Scientist: The target is PapB, the major pilu subunit operon regulatory protein from Enterobacterales, a DNA-binding regulator. The site is awkward: R15, K39, R54, K71 and R73 spread positive charge around greasy patches at F10, Y67 and L70. A binder has to answer both. Here are the sequences, numbered straight along each chain.

Target: MTIQSLSNIFSCAHRLIPGNTNQEHLRLLIDISTIRSDKIINALNDYFVLGESRANVCEKYNVNQGYLSLKIRELQGLSAQVYNLFPYYA

Starting heavy and light chains: VH: QVQLQQWGAGLLKPSETLSLTCAVYGGSFGKSIWSWIRQPPGKGLEWIGEIFNSGSINYNPSLKSRVTISVDTSKNQFSLKLSSVTAADTAVYYCARRSVDEDDPMHNNWGQGTLVTVSS VL: DVVMTQSPLSLPVTPGEPASISCRSSQSFVYSDDDSDLDWYLQKPGQSPQLLIYLVSDRASGVPDRFSGSGSGTDFTLKISRVEAEDVGVYYCMQVEDISSTFGQGTKVEIK

Folding the sequences together gives this model.
């Protein structure tokens, strides 16, 4: 991990980091999303919380990789929205 | 068969706001990403932004201060606004859809394109 | 910001022959190569663009199997095993990031 990589991570505080996402944090984001499929939720947990690769979680749970990629990107956008709203509830 | 139709004013003066609408026919508005892309005449494609069925929105960082994408789910429409236009914003503007079901290959549909010209 | 560089910018072809287009990203966006997310689009003359390949190598609905994608990290390739006359147009790659996407500058494929 380079100095520039660390700088990018700090400048994107809302970014969910694969393998380094808190399980309860992810659960709450999924709860306010439209995601309800058990196999998709399990894949997202293994990806974001455990750090398993997208290809491996898709094979493990029989999930289409394109669909999972859409959901990953949707959750990143949702995390950014929640991050921007947080000061109004704190 | 999903089809996208788009419309809006094609000629603007500098400093005006570009406003385009895209209507979706023959498919569900959900389970998709709805995008705006532009192409200056004779040049390549530039991604403007996208909106998810959840309402989440992402914008091109270089345009973020001037761009707004919104959705009207009651009309199955989404729109683009780009404020403070200059001649550099002259382009063909496309709306597009990306969708994949859990078990199917990705589907991709584009509107017909709208030429927007900003006078110099 | 990510810059996507395509080569060649112009590719004259003869129908029946193979064609190959390269796309290089200025930086890898993901922690591992199997997380790469890259699209290929074709814009035929006078038409809107259409998706050919997503996730580096998956064909979109209705795309013939003569189109294939490969690559990882920062280097990606689109191959056409046997070019047909209907394949002419401008090909674009697009790197898909977490909350943004970036197109390459395009490769014009035309009949010799």
């Amino acid at each position: 991990m380079t100095i520039q990589s660390l700088s990018n991570i700090f400048s994107c505080a809302h970014r969910l980091i694969p393998g380094n996402t808190n399980q309860e944090h992810l659960r709450l984001l999924i709860d306010i999303s439209t995601i309800r499929s058990d196999k998709i939720i399990n894949a997202l947990n293994d990806y974001f919380v455990l750090g398993e690769s997208r290809a491996n979680v898709c094979e493990k749970y029989n999930v289409n990789q394109g669909y999972l990629s859409l959901k990953i990107r949707e959750l990143q956008g949702l995390s950014a929205q929640v991050y921007n709203l947080f000061p109004y509830y704190a | 068969q999903v089809q996208l139709q788009q419309w809006g004013a094609g000629l603007l003066k500098p400093s005006e706001t570009l406003s385009l609408t895209c209507a979706v026919y023959g498919g569900s508005f959900g389970k998709s990403i709805w995008s705006w892309i532009r192409q200056p005449p004779g040049k390549g494609l530039e991604w403007i932004g996208e909106i998810f069925n959840s309402g989440s929105i992402n914008y091109n960082p270089s345009l973020k201060s001037r761009v707004t994408i919104s959705v009207d789910t009651s009309k199955n429409q989404f729109s683009l606004k780009l404020s403070s236009v200059t001649a550099a914003d002259t382009a063909v503007y496309y709306c597009a859809r990306r969708s994949v079901d859990e078990d199917d290959p990705m589907h991709n549909n584009w509107g017909q394109g709208t030429l927007v010209t900003v006078s110099s | 910001d990510v810059v996507m560089t395509q080569s060649p910018l112009s590719l004259p072809v003869t129908p029946g022959e193979p064609a190959s287009i390269s796309c290089r990203s200025s930086q890898s966006f993901v922690y591992s190569d199997d997380d790469s997310d890259l699209d290929w689009y074709l814009q035929k003359p006078g038409q809107s663009p259409q998706l050919l390949i997503y996730l580096v190598s998956d064909r979109a609905s209705g795309v013939p199997d003569r189109f294939s994608g490969s690559g990882s990290g920062t280097d990606f390739t689109l191959k056409i095993s046997r070019v047909e006359a209907e394949d002419v147009g401008v090909y674009y790659c697009m790197q898909v990031e977490d909350i943004s996407s970036t197109f390459g500058q395009g490769t014009k494929v035309e009949i010799k």

Colleague: Keep in mind that the structures and the binding outcomes we discuss all come from computation, not from measurement. The starting design is the current lead until something outranks it.

Scientist: Start in CDR-H2 with heavy E50->D. E50 forms a salt bridge with target R73. Does this variant gain or lose affinity?

Colleague: It is predicted to lose affinity, so E50 stays. No dependable contact is modelled for D50. Aspartate keeps the charge but is shorter, so it probably reaches R73 less well.

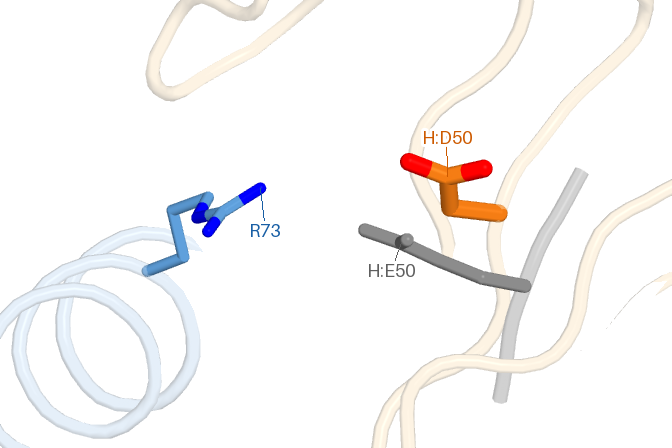
Heavy E50->D beside target R73, with the old side chain gray, the new one orange and the target blue. Throughout, dashed lines are the polar contacts of just the one model drawn; the text follows the consensus of the predictions, so the two can differ.

Scientist: Next, heavy E102->W / light D35->T / light D37->Y. In CDR-H3, E102 hydrogen-bonds to S37, pairs with K39 and packs against I40 and Y67. In CDR-L1, D35 hydrogen-bonds to the backbone of R54, while D37 sits loosely near R54 and S69. Would I order this variant over the current lead?

Colleague: No, binding is predicted to be worse, and the lead is unchanged. None of the three new residues has a reliable modelled contact. The variant removes three acids near K39 and R54, which may be the cost, but the substitutions can't be separated.

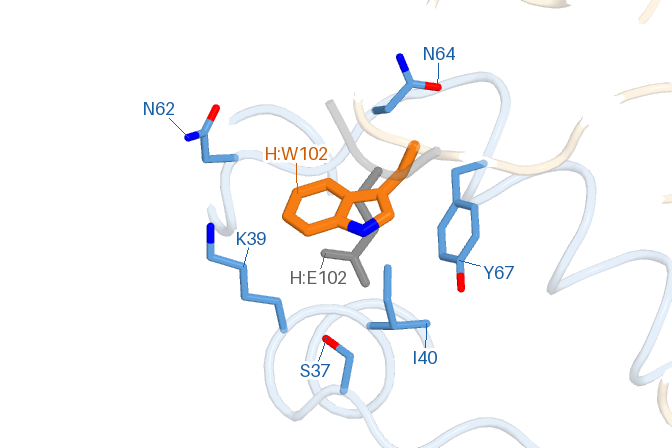
Heavy E102->W with target residues S37, K39, I40, N64 and Y67.

Scientist: Now heavy M106->L, also in CDR-H3. M106 only grazes target G66. Would the variant bind any differently?

Colleague: Yes, much more strongly, by prediction, and L106 is carried forward. L106 itself makes no lasting contact. Elsewhere, heavy S56 now packs on E74, heavy N58 bonds to the backbone of R73 and light Q27 bonds to N8, while heavy E102 loses its bond to S37. Those shifts accompany the gain, but they don't show how leucine causes it.

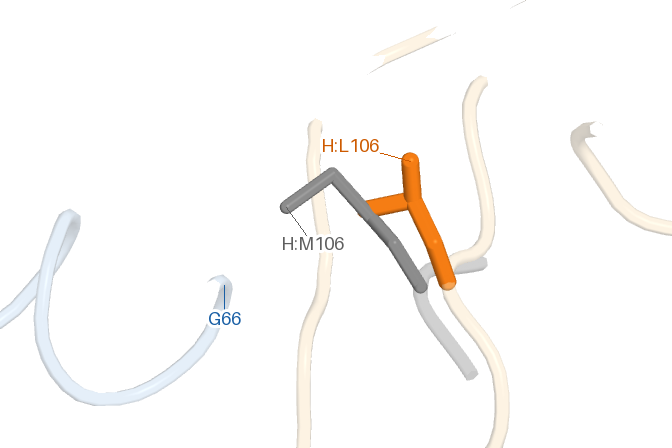
Heavy M106->L near target G66.

Scientist: Back to CDR-H2 for heavy G55->S. The backbone of G55 hydrogen-bonds to Q81. Does the substitution reduce affinity?

Colleague: Yes, and the predicted drop is large, so G55 stays. S55 has no trustworthy modelled contact. Glycine has no side chain, so even a small one may be too much here.

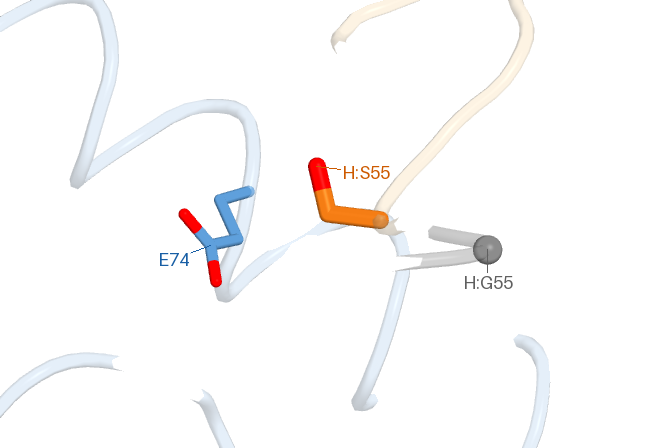
Heavy G55->S with target E74.

Scientist: Light D33->P, in CDR-L1. D33 has no lasting contact with the target. Is the change harmful or helpful?

Colleague: Helpful, according to the model, and P33 joins the current lead. P33 touches nothing lastingly either. Light F29 now reaches R15 and heavy R98 packs on L70, but heavy G55 and S56 lose contacts with Q81 and E74. Proline may stiffen the loop, though the contacts don't prove it.

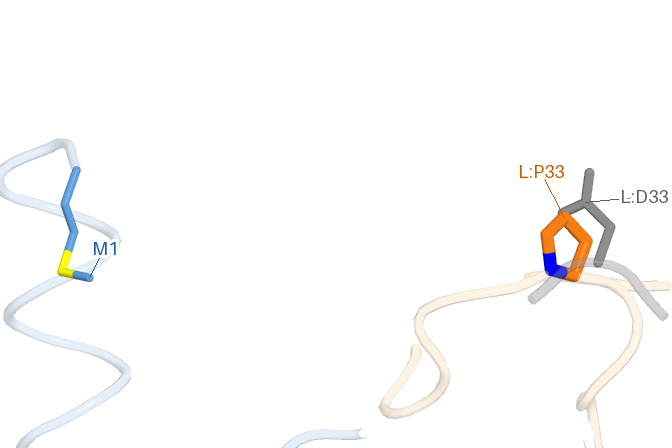
Light D33->P with target M1.

Scientist: Two positions along, light Y31->P. Y31 packs on I17 and P18. Does this variant gain or lose affinity?

Colleague: Neither; predicted affinity is about the same, so the lead keeps Y31. P31 still packs on P18 but lets go of I17. The aromatic ring seems dispensable here.

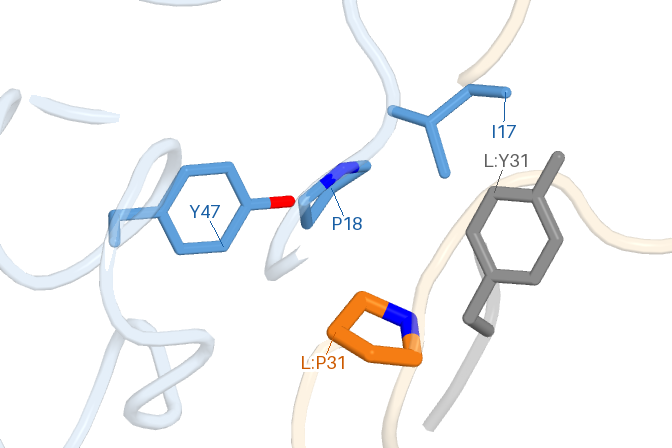
Light Y31->P with target residues I17, P18 and Y47.

Scientist: In CDR-L3, light E97->I. E97 lies near R15 and R73 without firm contact. Is this variant better or worse than the current lead?

Colleague: Worse, the prediction says, and E97 is kept. I97 finds no lasting contact, and neighbors V96, D98 and I99 all lose backbone hydrogen bonds to R73. An acid probably suits a spot between two arginines better than a greasy side chain.

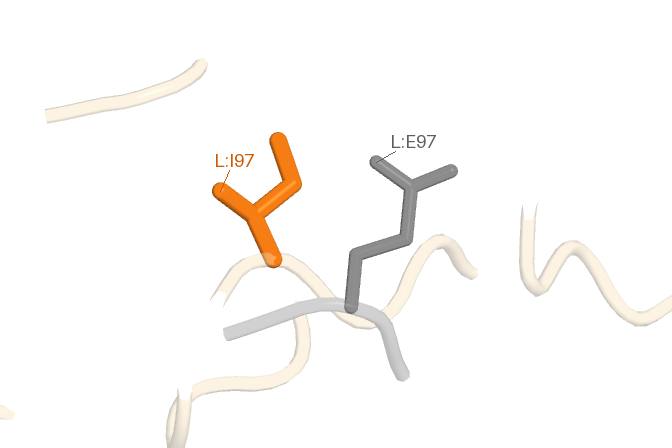
Light E97->I, with no target residue close enough to be drawn.

Scientist: Next door, light D98->S. The backbone of D98 hydrogen-bonds to R73. Would the variant bind differently?

Colleague: Essentially not, as modelled, so D98 stays in the lead. S98 keeps that backbone bond and packs on F10, while light D35 and S36 lose backbone bonds to R54. The bond to R73 doesn't use the side chain, which may be why serine is tolerated.

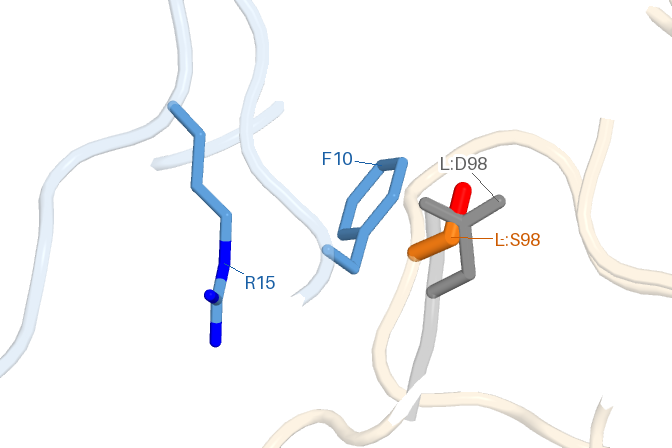
Light D98->S with target residues F10 and R15.

Scientist: A combination: heavy S56->T / heavy R98->Y / light L55->P. S56 sits loosely by E74, G77, L78 and Q81; R98 packs on L70; L55, in CDR-L2, packs on Q65 and G66. Does it reduce affinity?

Colleague: Yes, a reduction is predicted, and nothing is carried forward. T56 packs on G77 and P55 on R54, Q65 and G66, but Y98 makes no lasting contact. Light V96, D98 and I99 again lose their backbone bonds to R73. That loss may matter, but no single substitution can be blamed.

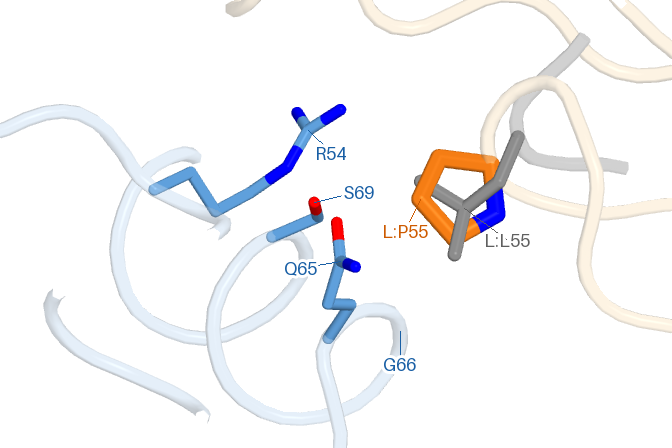
Light L55->P with target residues R54, Q65, G66 and S69.

Scientist: Light Y31->P again, now with light V96->N. Y31 packs on I17 and P18, and the backbone of V96 bonds to R73. Harmful or helpful?

Colleague: Helpful, by prediction, and both substitutions enter the lead. N96 keeps the backbone bond to R73, P31 merely skirts I9, and light V2 and Q27 now pack on F10. Since Y31->P alone is neutral, the gain points to N96 or to the pairing, but N96 is never tested alone.

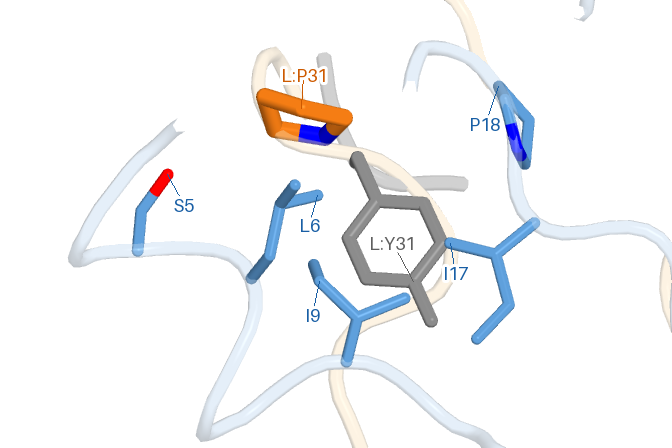
Light Y31->P with target residues I9, I17 and P18.

Scientist: Three small trims: light Q27->S / light S28->A / light D98->A. Q27 packs on F10, S28 bonds backbone to backbone with F10, and D98 packs on F10 and bonds to R73 through its backbone. Does this variant gain or lose affinity?

Colleague: Neither, as far as the model can tell, so the lead is unaltered. All three replacements keep those contacts. What F10 and R73 use here is mostly backbone and simple packing, which would explain the tolerance.

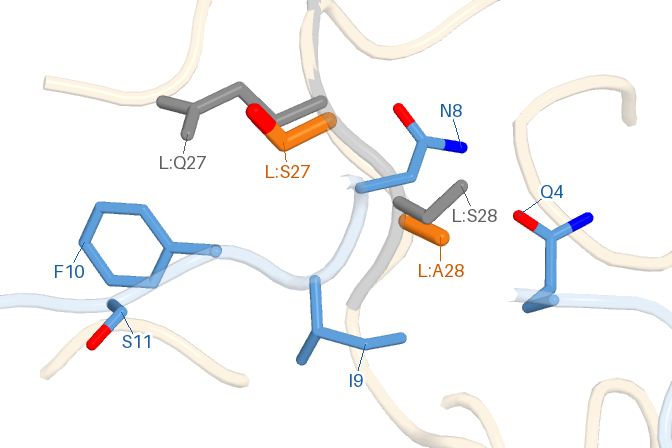
Light Q27->S and S28->A with target residues N8, I9 and F10.

Scientist: A subtle one: light I99->L. I99 packs on H14 and Q76, and its backbone bonds to R73. Better or worse than the current lead?

Colleague: Worse, in the predicted ranking; I99 remains. L99 keeps the R73 bond and Q76 and adds G77, but loses H14. The two side chains are equally greasy, so shape is the likelier issue.

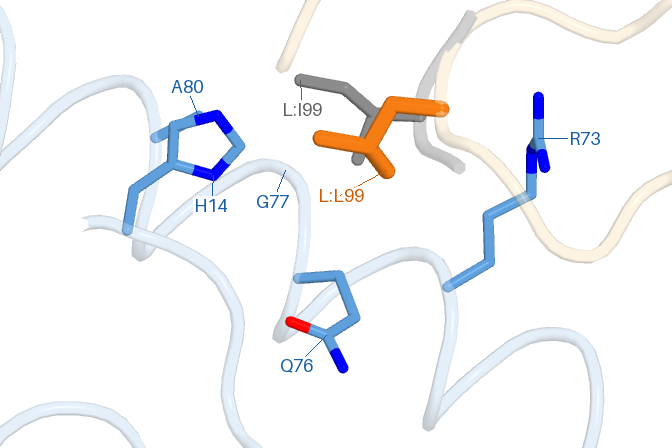
Light I99->L with target residues H14, R73, Q76 and G77.

Scientist: Heavy N58->R / light F29->Y. N58 hardly meets G77, and the backbone of F29 bonds to R15. Would binding change?

Colleague: Yes, it is expected to weaken, so the lead holds. R58 packs on R73, like charge against like, and Y29 packs on R15 without the backbone bond. The binder also shifts on the target, and heavy V100 and D104 lose contacts with G66 and N64. Repulsion at R73 may contribute, but the pair isn't separated.

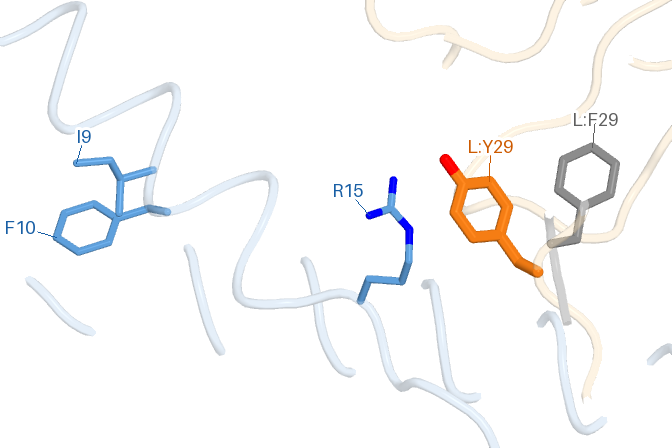
Light F29->Y with target residues I9, F10 and R15.

Scientist: Heavy K31->D / heavy S56->I / light D58->N. K31, in CDR-H1, packs on Y67; S56 sits loosely by E74 and Q81; D58 is just within reach of Q65. Does this variant reduce affinity?

Colleague: No, it is predicted to raise it, and all three are carried forward. D31 packs on and hydrogen-bonds to Y67 and forms a salt bridge with K71. I56 packs on G77 and L78, while N58 changes little. Replacing a positive charge near K71 with a negative one is a plausible contributor, but the credit can't be divided.

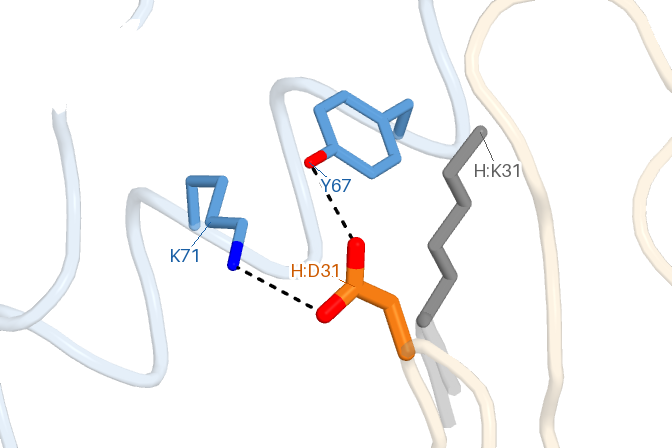
Heavy K31->D with target residues Y67 and K71.

Scientist: Light L55->N. L55 packs on R54, Q65 and S69. Harmful or helpful?

Colleague: Roughly neutral, by the model's estimate, so L55 stays. N55 keeps Q65 and hydrogen-bonds to S69 but gives up R54. The polar bond may offset the lost packing.

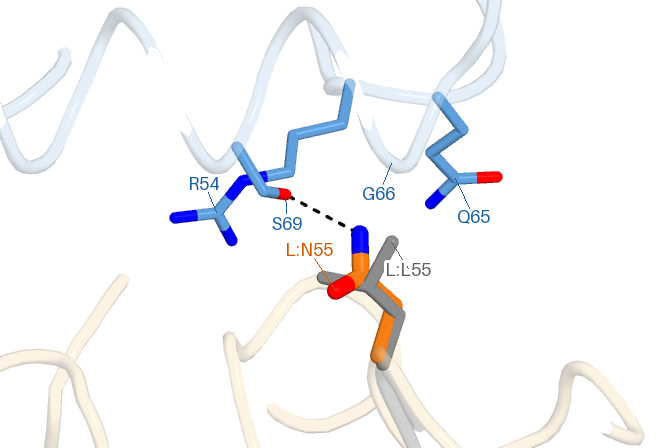
Light L55->N with target residues R54, Q65 and S69.

Scientist: Last, heavy E102->P / heavy L106->H / light I99->Q. E102 packs on Y67, L106 grazes G66, and I99 packs on H14 and Q76 with its backbone bond to R73. Gain or loss?

Colleague: A loss, by prediction, so the lead stands. P102 still packs on Y67 and H106 packs on G66 and L70, but Q99 has only loose contacts and heavy D31 lets go of Y67. Losing the greasy residue at 99 may hurt, though the three changes arrive together.

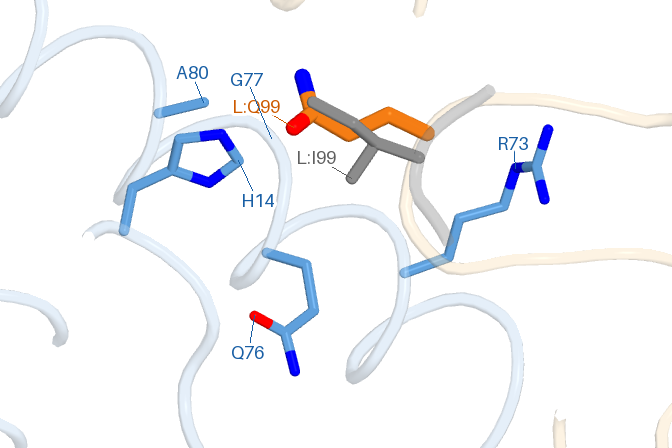
Light I99->Q with target residues H14, R73, Q76 and G77.

Scientist: So which design finishes on top?

Colleague: The one with heavy K31->D, S56->I and M106->L and light Y31->P, D33->P, D58->N and V96->N. It is predicted to bind far better than the start.

Final heavy and light chains: VH: QVQLQQWGAGLLKPSETLSLTCAVYGGSFGDSIWSWIRQPPGKGLEWIGEIFNSGIINYNPSLKSRVTISVDTSKNQFSLKLSSVTAADTAVYYCARRSVDEDDPLHNNWGQGTLVTVSS VL: DVVMTQSPLSLPVTPGEPASISCRSSQSFVPSPDDSDLDWYLQKPGQSPQLLIYLVSNRASGVPDRFSGSGSGTDFTLKISRVEAEDVGVYYCMQNEDISSTFGQGTKVEIK

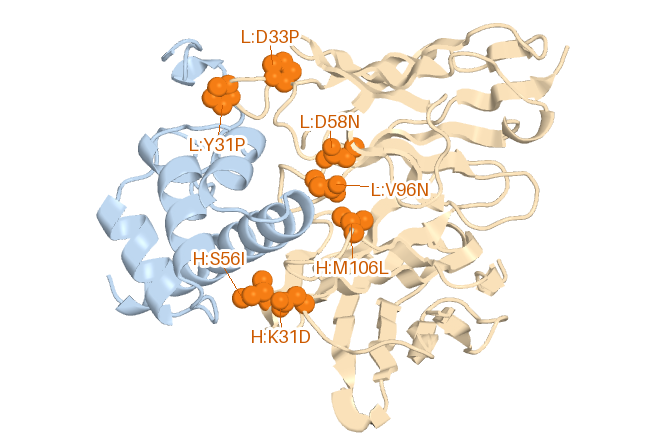
The whole final complex, target pale blue and binder pale orange, with the side chains that differ from the start as orange spheres.

Scientist: What does this target want from a binder?

Colleague: The predictions favor acids facing its positive charges. Heavy 50 wants glutamate for R73, since even aspartate loses. Light 97 also favors an acid over isoleucine, and aspartate at heavy 31 looks promising beside K71, though it is tested only in company. Avoid adding an arginine near R73; the evidence is a paired variant, but the charge argument agrees.

Scientist: And the greasy side?

Colleague: Keep isoleucine at light 99: leucine loses alone, and glutamine loses in a group. Heavy 56 may welcome isoleucine against G77 and L78, again without proof in isolation. Heavy 106 favors leucine over methionine, for reasons the contacts leave open. Leave heavy 55 as glycine, and protect the light CDR-L3 backbone bonds to R73.

Scientist: Where is there room to move?

Colleague: Light 98 tolerates serine, and light 55 tolerates asparagine. Light 31 accepts proline, and light 33 favors it over aspartate. Heavy 102 is less certain: tryptophan and proline both appear only in losing combinations, so keeping glutamate is the cautious choice.